User: How can a small protein grip a surface where exposed backbone, tyrosines and greasy side chains lie among charges? The target is the gliding motility-associated lipoprotein GldH from Cytophagales, and the binder has 67 residues.

Target: MHFLLRLLPALGVSLLLASCDANEVYEKNTDLKSPLGEPYVWAVQDKPSFEFEIPDTAQHYDVYFNVRNAADYEYYNLYVKHTLSGPNGKPLSRRLHQMLLMDPQTGEPRGNGSGDIFDHRFLALPNQKFSQTGPYKITLEQYMRQDQLRGIMAVGVRVVTHAPAGK

Starting binder: QASPEPGIVYESDNLLILLQGKKSKNGIKKVSYAIKEKKDDDDEEIIDYKEVTAEEAAELIAEEEEQ

Backbone model:
């Protein structure tokens, strides 16, 4: 009963995504809010996590970070540090990323938007190989180092299969 | 992806200098931000982060490179 009801919306979305992007393994976005519930705040201690399954170690993968910002976000850029952990909890990588949400010269918004909200997809870990099948976890942490960073509405992770170049 | 402006001015185990850009009435105002970490028995106890001038950033980098 409840399982089927939850599957129907997810299946509908998955079927649409599969017909448009058969290479997608995982995509999830998480809305951000302050510890007190104020929306669109990324607190410095808030490290949203994303668990995904790697089904095949012979494949290479591309890992994207998704960001949605409100038009009133104060900066043209966003620094994010990721931590990737393997199935046994072993840390595999931790790196700082700069994402340009607006043109650094003009301040014009980038990404896909309708005036007040802009969506971005950044290729963060290209051509990633995983040594084991199973569950992996990515955590994302804002490195703007504002105690409460305002104007980032949601963050997410998208994982797709990637055909290796050469070899 | 896009060739971004250089944002990471300096990076070591103990010091990170980042360029941030804040919107203002006259366009983009760029500022530097310093982040320092202390480690104690696998704990990162103190994170010190503040806006710095280019001169302050250079002093921090010089101190770090003397280590």
């Amino acid at each position: 009963m409840h399982f089927l009801l939850r599957l129907l919306p997810a299946l509908g979305v998955s079927l649409l995504l599969a017909s448009c992007d058969a290479n997608e393994v995982y995509e999830k976005n998480t809305d951000l809010k302050s510890p007190l519930g104020e929306p669109y705040v990324w607190a410095v201690q808030d490290k949203p996590s994303f668990e995904f399954e790697i089904p095949d170690t012979a494949q290479h993968y591309d890992v994207y970070f998704n960001v949605r910002n409100a038009a009133d976000y104060e900066y043209y850029n966003l620094y994010v540090k990721h931590t990737l952990s393997g199935p046994n909890g072993k840390p595999l990588s931790r790196r700082l990323h700069q994402m340009l949400l607006m043109d650094p010269q003009t301040g014009e918004p980038r990404g896909n938007g309708s005036g007040d909200i802009f969506d971005h997809r950044f290729l963060a870990l290209p051509n990633q190989k995983f040594s084991q099948t199973g569950p992996y976890k990515i955590t994302l942490e804002q490195y703007m180092r504002q105690d409460q960073l305002r104007g980032i509405m949601a963050v997410g992770v998208r994982v797709v299969t990637h055909a290796p170049a050469g070899k | 992806q896009a060739s971004p402006e250089p944002g990471i001015v300096y990076e070591s185990d103990n010091l990170l200098i980042l360029l941030q850009g804040k919107k203002s009435k006259n366009g983009i105002k760029k500022v530097s931000y310093a982040i320092k970490e202390k480690k104690d028995d696998d704990d990162e106890e103190i994170i010190d982060y503040k806006e710095v001038t280019a001169e302050e950033a250079a002093e921090l980098i010089a101190e770090e490179e003397e280590q």

Model: It has to cover nonpolar patches while giving buried polar groups new partners. Every structure and outcome here is computed by a model, with no assay behind it. Mutations are always in the binder, and the residues they contact are the target's.

User: Binder E5 hydrogen-bonds to target Q98 through backbone and touches P104, while I8 rests on L96. Does E5->I + I8->A sacrifice predicted binding strength?

Model: Yes, predicted strength falls. I5 reaches L96, but A8 has no steady contact and the Q98 bond goes. Either mutation could be responsible.

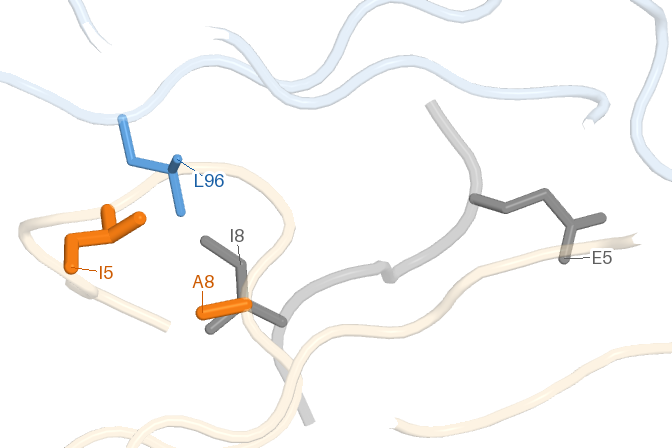
E5->I + I8->A near L96, with old side chains gray, new ones orange and target residues blue. Only one of the repeated predictions is pictured each time, with dashes for its possible hydrogen bonds; the text counts only contacts that most of the models share.

User: K23 hydrogen-bonds to the backbone of target A71, Y73 and E74 and lies against E74 and M102; Y33 grazes M144 and Q146. Which way does K23->L + Y33->P shift predicted affinity?

Model: Sharply downward, with no reliable pose. Leucine lacks lysine's hydrogen-bonding tip, and proline may disrupt its strand.

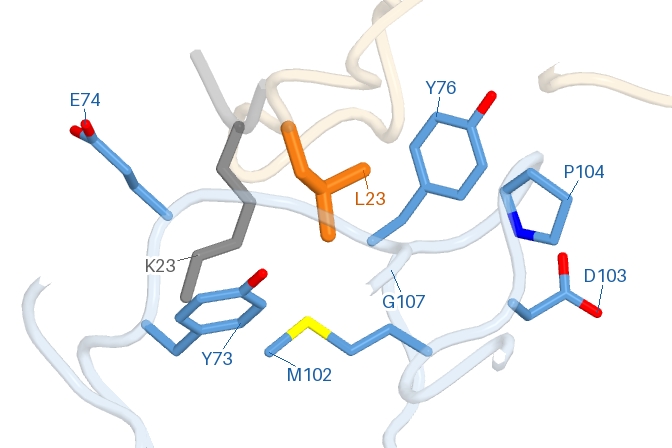
K23->L near target Y73, E74 and M102.

User: L19 makes backbone hydrogen bonds with target N77 and Y79. Claim: L19->F is a better predicted binder than the working design. Agree or disagree?

Model: Disagree; it is predicted to bind worse. Those bonds persist, but the ring gains no contact and binder E37 loses its bond to Y143. The cause is unclear.

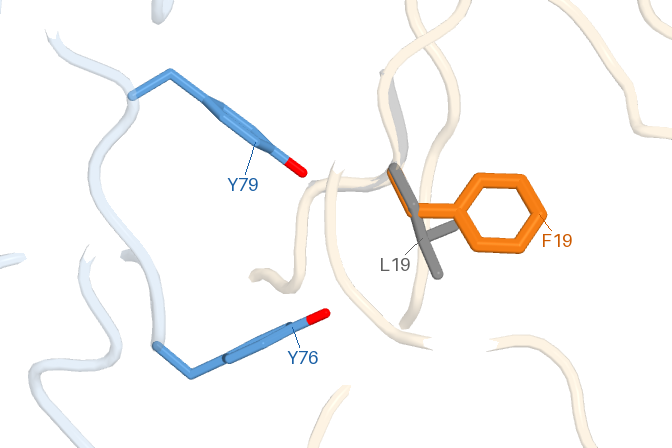
L19->F beside target Y76 and Y79.

User: Return to E5, by target Q98 and P104, and I8, on L96. Say what E5->N + I8->Q does to the modelled interaction.

Model: It loosens. N5 only brushes Q98, Q8 only brushes Y79, and binder L16 leaves L96. Polar glutamine probably covers that leucine poorly, though N5 may contribute.

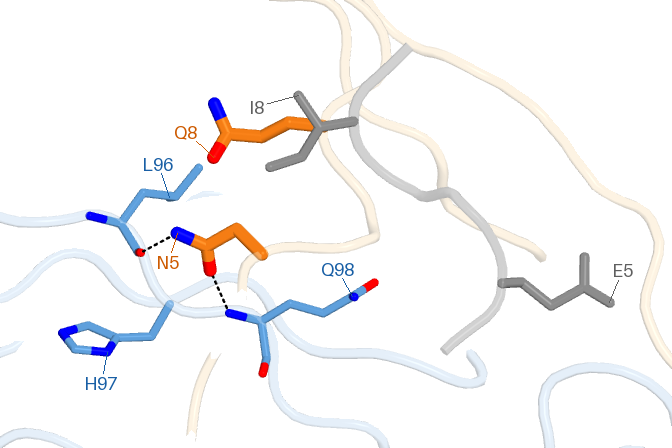
E5->N + I8->Q near target L96 and Q98.

User: G21 pairs its backbone with that of target Y76. Does G21->A retain, exceed or fall short of the working design's predicted binding?

Model: It exceeds it and becomes the working design. A21 keeps the pairing, packs against Y76 and adds a backbone bond to N77. Its methyl probably fills a gap and steadies the strand, since alanine is less flexible than glycine.

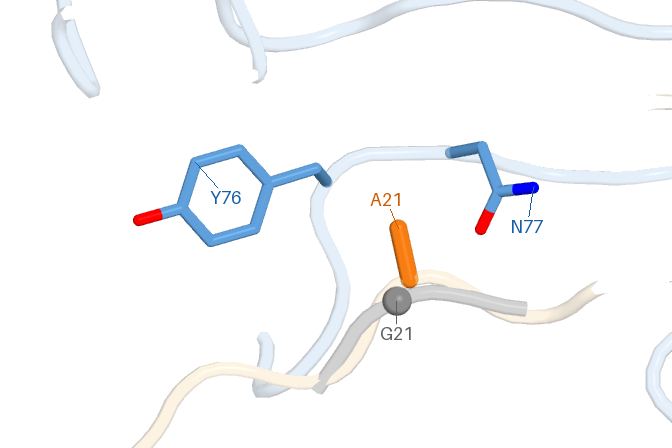
G21->A with target Y76 and N77.

User: S3 has no steady contact; Q20 touches target Y75 and M144 and bonds to the M144 backbone. Does S3->G + Q20->N sacrifice predicted strength?

Model: No, predicted strength is about the same, and neither mutation is kept. G3 stays unengaged, and N20 touches both residues without the hydrogen bond, which therefore seems dispensable.

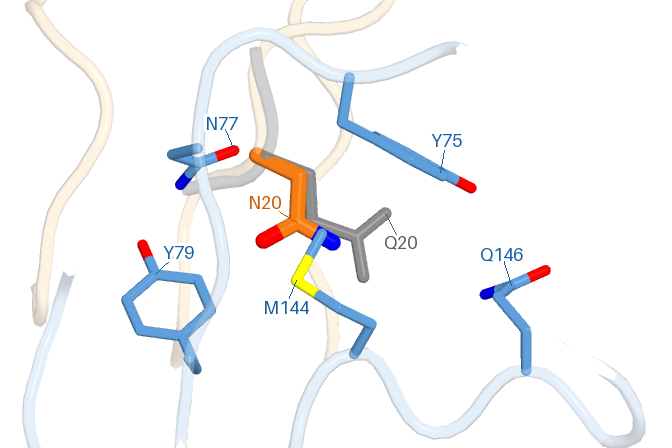
Q20->N near target Y75 and M144.

User: In the working design, E5 only skims target L100 and R110. Predict the direction in which E5->L shifts affinity.

Model: Downward; affinity is expected to drop, although L5 settles against P104. Exchanging charge for grease may not suit this loop, but the contacts offer no clear explanation.

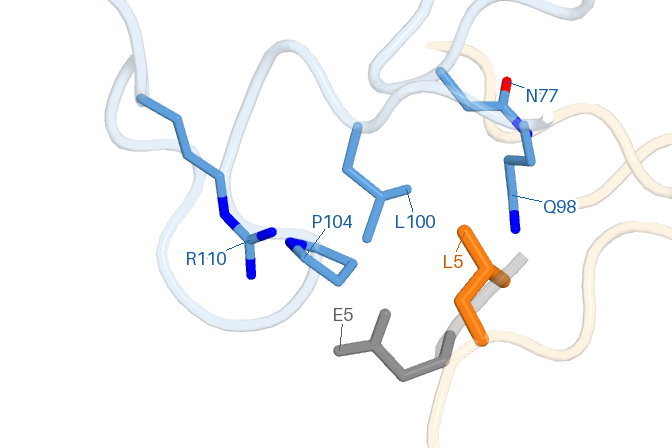
E5->L near target L100, P104 and R110.

User: P6 makes a backbone bond with target Q98 and sits on L100 and P104; G27 grazes Y76. Claim: P6->H + G27->Y improves predicted binding. Agree?

Model: Disagree; it is predicted to bind far worse. H6 keeps the bond but loses the packing, and Y27 finds no steady partner. Losing rigid proline or flexible glycine could each distort a loop.

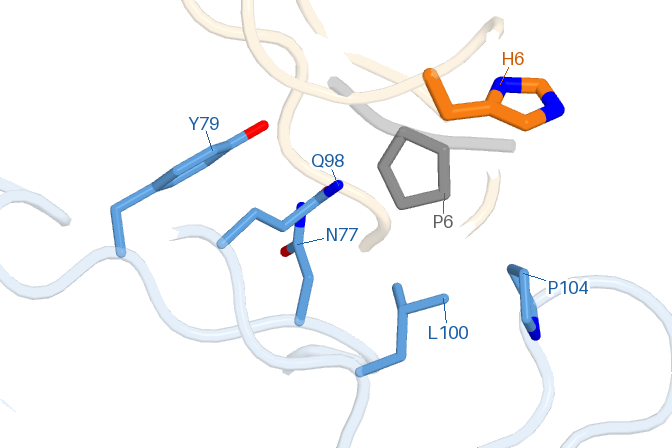
P6->H near target Q98, L100 and P104.

User: Q20 contacts target Y75 and M144; Y49 lies on R145 and hydrogen-bonds to D147. What does Q20->N + Y49->R do to the modelled interaction?

Model: It tightens greatly, and both mutations enter the working design. N20 touches Y75, while R49 bonds to the R145 backbone and forms a salt bridge with D147. Q20->N was neutral alongside S3->G, which hints at the new charge pair, but Y49->R is never tested alone.

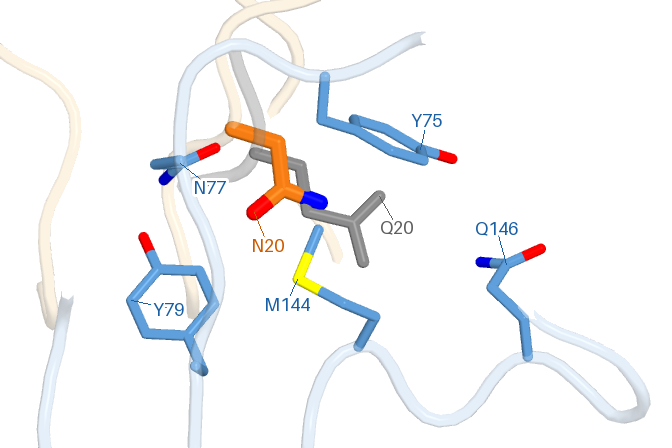
Q20->N near target Y75, Y79 and M144.

User: Y33 skims target M144, R145 and Q146; E37 packs against and hydrogen-bonds to Y143 and forms a salt bridge with R145. Does Y33->L + E37->R retain, exceed or fall short of current predicted binding?

Model: It falls far short. L33 touches R145, but R37 has no steady contact. Repulsion from R145 is plausible, though the mutations are not separated.

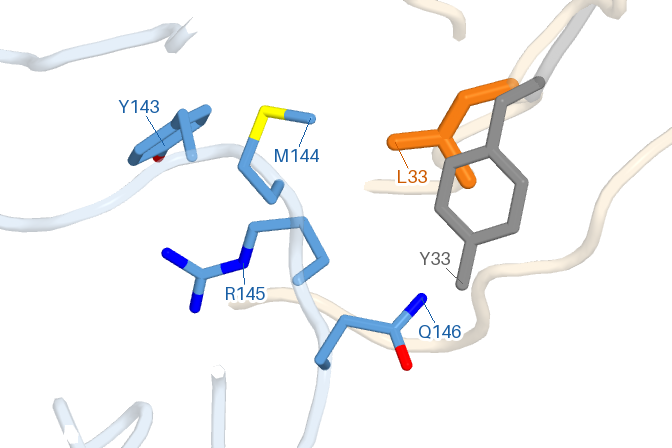
Y33->L near target M144, R145 and Q146.

User: N20 rests against target Y75. Does N20->F sacrifice predicted strength?

Model: Yes, the prediction is weaker. F20 touches Y75, Y79 and M144, yet binder E5 loses a bond to Q105 and E11 leaves L96. The ring may shift the binder, which the smaller amides would not.

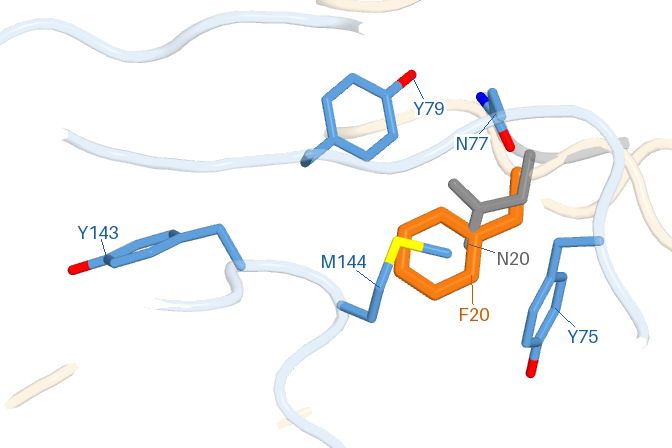
N20->F among target Y75, Y79 and M144.

User: P6 contacts target Q98 and P104; K23 bonds to the backbone of A71, Y73 and E74 and lies on E74, Y76 and M102. Where does P6->A + K23->Y send predicted affinity?

Model: Steeply downward, leaving no dependable pose. Tyrosine probably cannot mimic lysine's slender, charged reach, though losing proline may also matter.

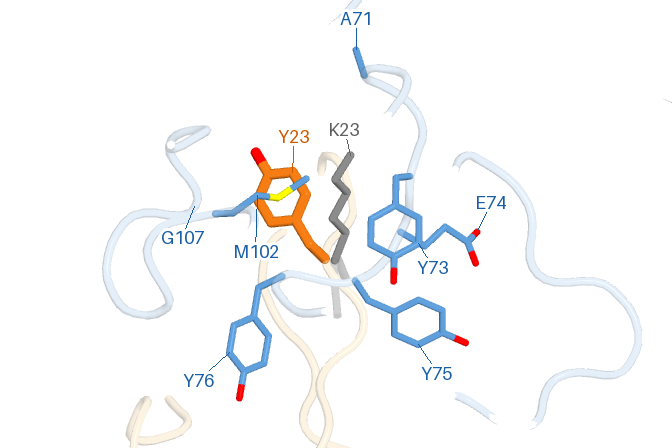
K23->Y near target A71, Y73, E74 and Y76.

User: L16 covers target L96 and Y143. E44, near acidic E141, forms salt bridges with K81 and R94 and bonds to Y143 and R145. Claim: L16->W + E44->T is the better predicted binder. Agree?

Model: Disagree; it is modelled as far worse. W16 keeps both contacts, but T44 hardly reaches K81, Y143 or R145. The lost salt bridges are a likely cost, and tryptophan's bulk may be another.

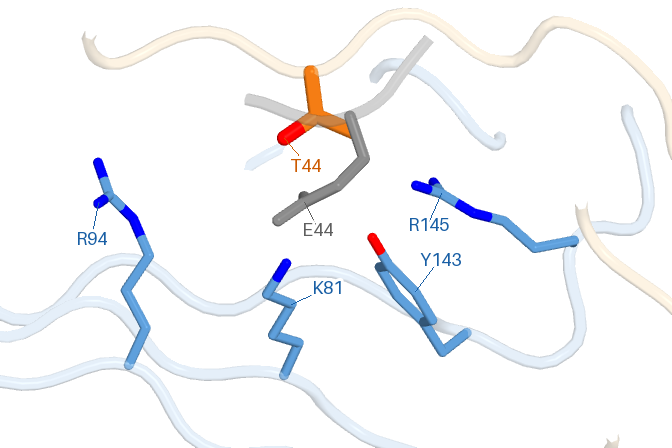
E44->T near target K81, R94, Y143 and R145.

User: L16 lies on target L96 and Y143, and L19's backbone bonds to N77 and Y79. Say what L16->A + L19->A does to the modelled interaction.

Model: It loosens greatly. A19 keeps its backbone bonds, but A16 leaves L96 and only grazes Y143. Trimming both leucines may uncover that patch or weaken the binder's fold.

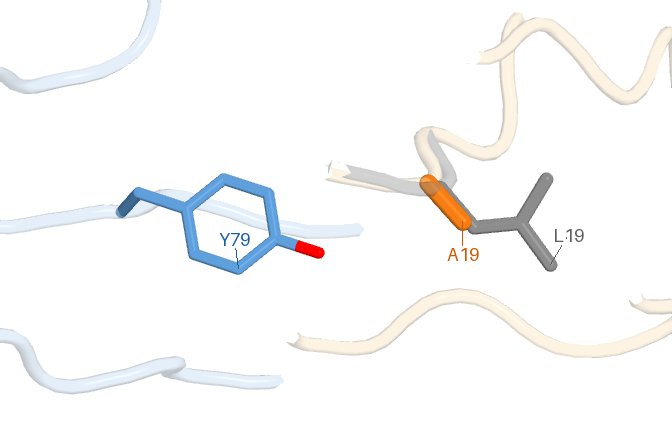
L19->A beside target Y79.

User: K23 bonds to the backbone of target A71, Y73 and E74. Does K23->E retain, exceed or fall short of the working design's predicted binding?

Model: It falls far short, and no trustworthy pose emerges. This single mutation isolates the lysine. Its ammonium probably donates hydrogen bonds to backbone carbonyls, whereas glutamate cannot and would be repelled by acidic D72 and E74.

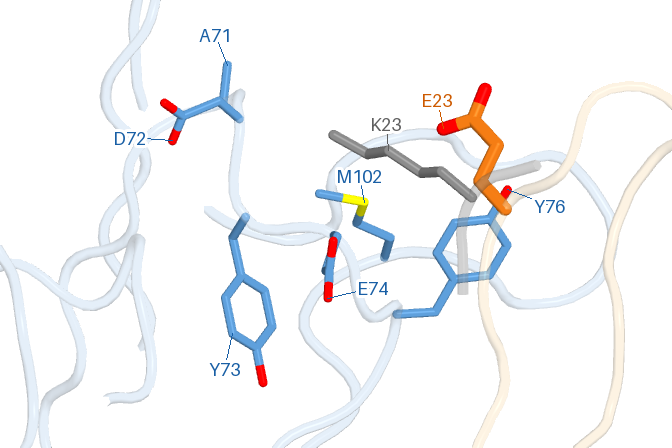
K23->E near target A71, D72, Y73 and E74.

User: L19 bonds to target N77 and Y79, and K23 reaches into the loop around Y73. Does L19->A + K23->G sacrifice predicted strength?

Model: Yes, heavily, and the model cannot place the binder reliably. Glycine removes both the charged tip and the packing stem, consistent with the other K23 replacements, although A19 may share the blame.

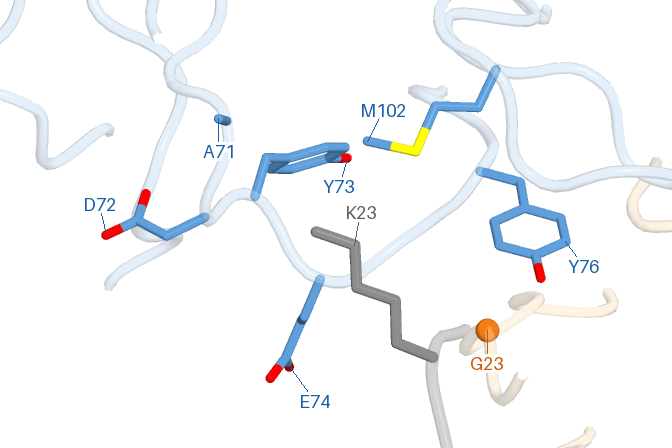
K23->G near target Y73, E74, Y76 and M102.

User: I35 lies against target R145. Predict which way I35->V shifts affinity.

Model: Downward; a large drop is expected. V35 still touches R145, but binder E44 loses its backbone bond there, and the E5 and E11 contacts go. One missing carbon may alter how the binder sits.

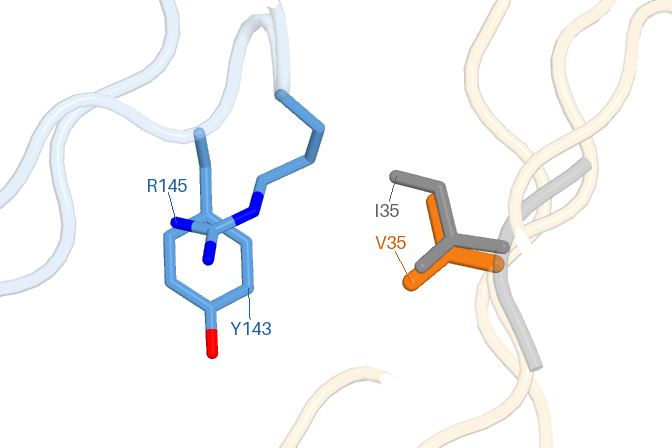
I35->V near target Y143 and R145.

User: Take I35, on target R145, again. Claim: I35->F is a better predicted binder. Agree or disagree?

Model: Disagree; predicted binding is far worse. F35 touches R145, but binder E37 loses Y143. With both smaller and larger residues faring badly, isoleucine's shape seems to matter.

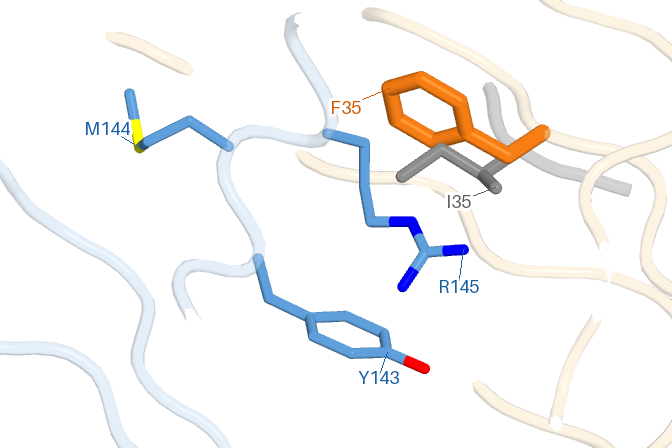
I35->F near target Y143, M144 and R145.

User: Which design is best overall, and what does this target want?

Model: The best carries Q20->N + G21->A + Y49->R and is predicted to bind far better than the start.

Final binder: QASPEPGIVYESDNLLILLNAKKSKNGIKKVSYAIKEKKDDDDEEIIDRKEVTAEEAAELIAEEEEQ

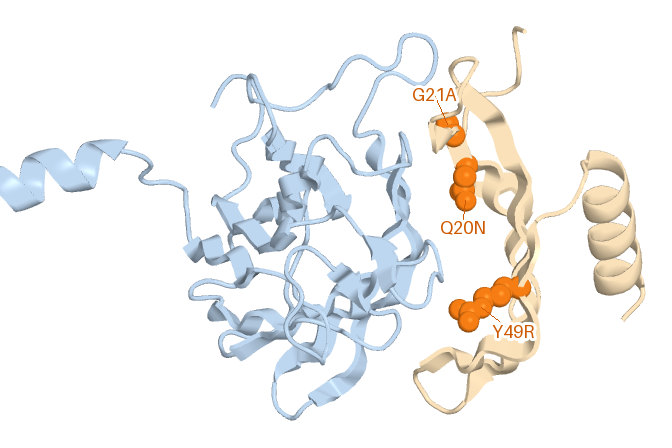
The final complex, with the target pale blue, the binder pale orange and side chains that differ from the start as orange spheres.

The predictions favor a binder strand, from L19 to K23, that hydrogen-bonds along the target's backbone between A71 and Y79. It does best with alanine at 21 against Y76, lysine at 23 in the acidic loop, leucine at 19 and a modest amide at 20. Isoleucine at 35 suits R145.

Evidence from paired mutations is less certain, but it favors P6 against target P104, and aliphatic I8 and L16 over the patch of L96, Y79 and Y143. It also favors complementary charges: binder E37 with R145, E44 with K81 and R94, and R49 with D147.

The predictions disfavor replacing K23, resizing I35, putting phenylalanine at 19 or 20, and making position 5 greasy. Extra contact at one position can come with losses elsewhere, so they favor side chains that fit without disturbing the rest of the interface.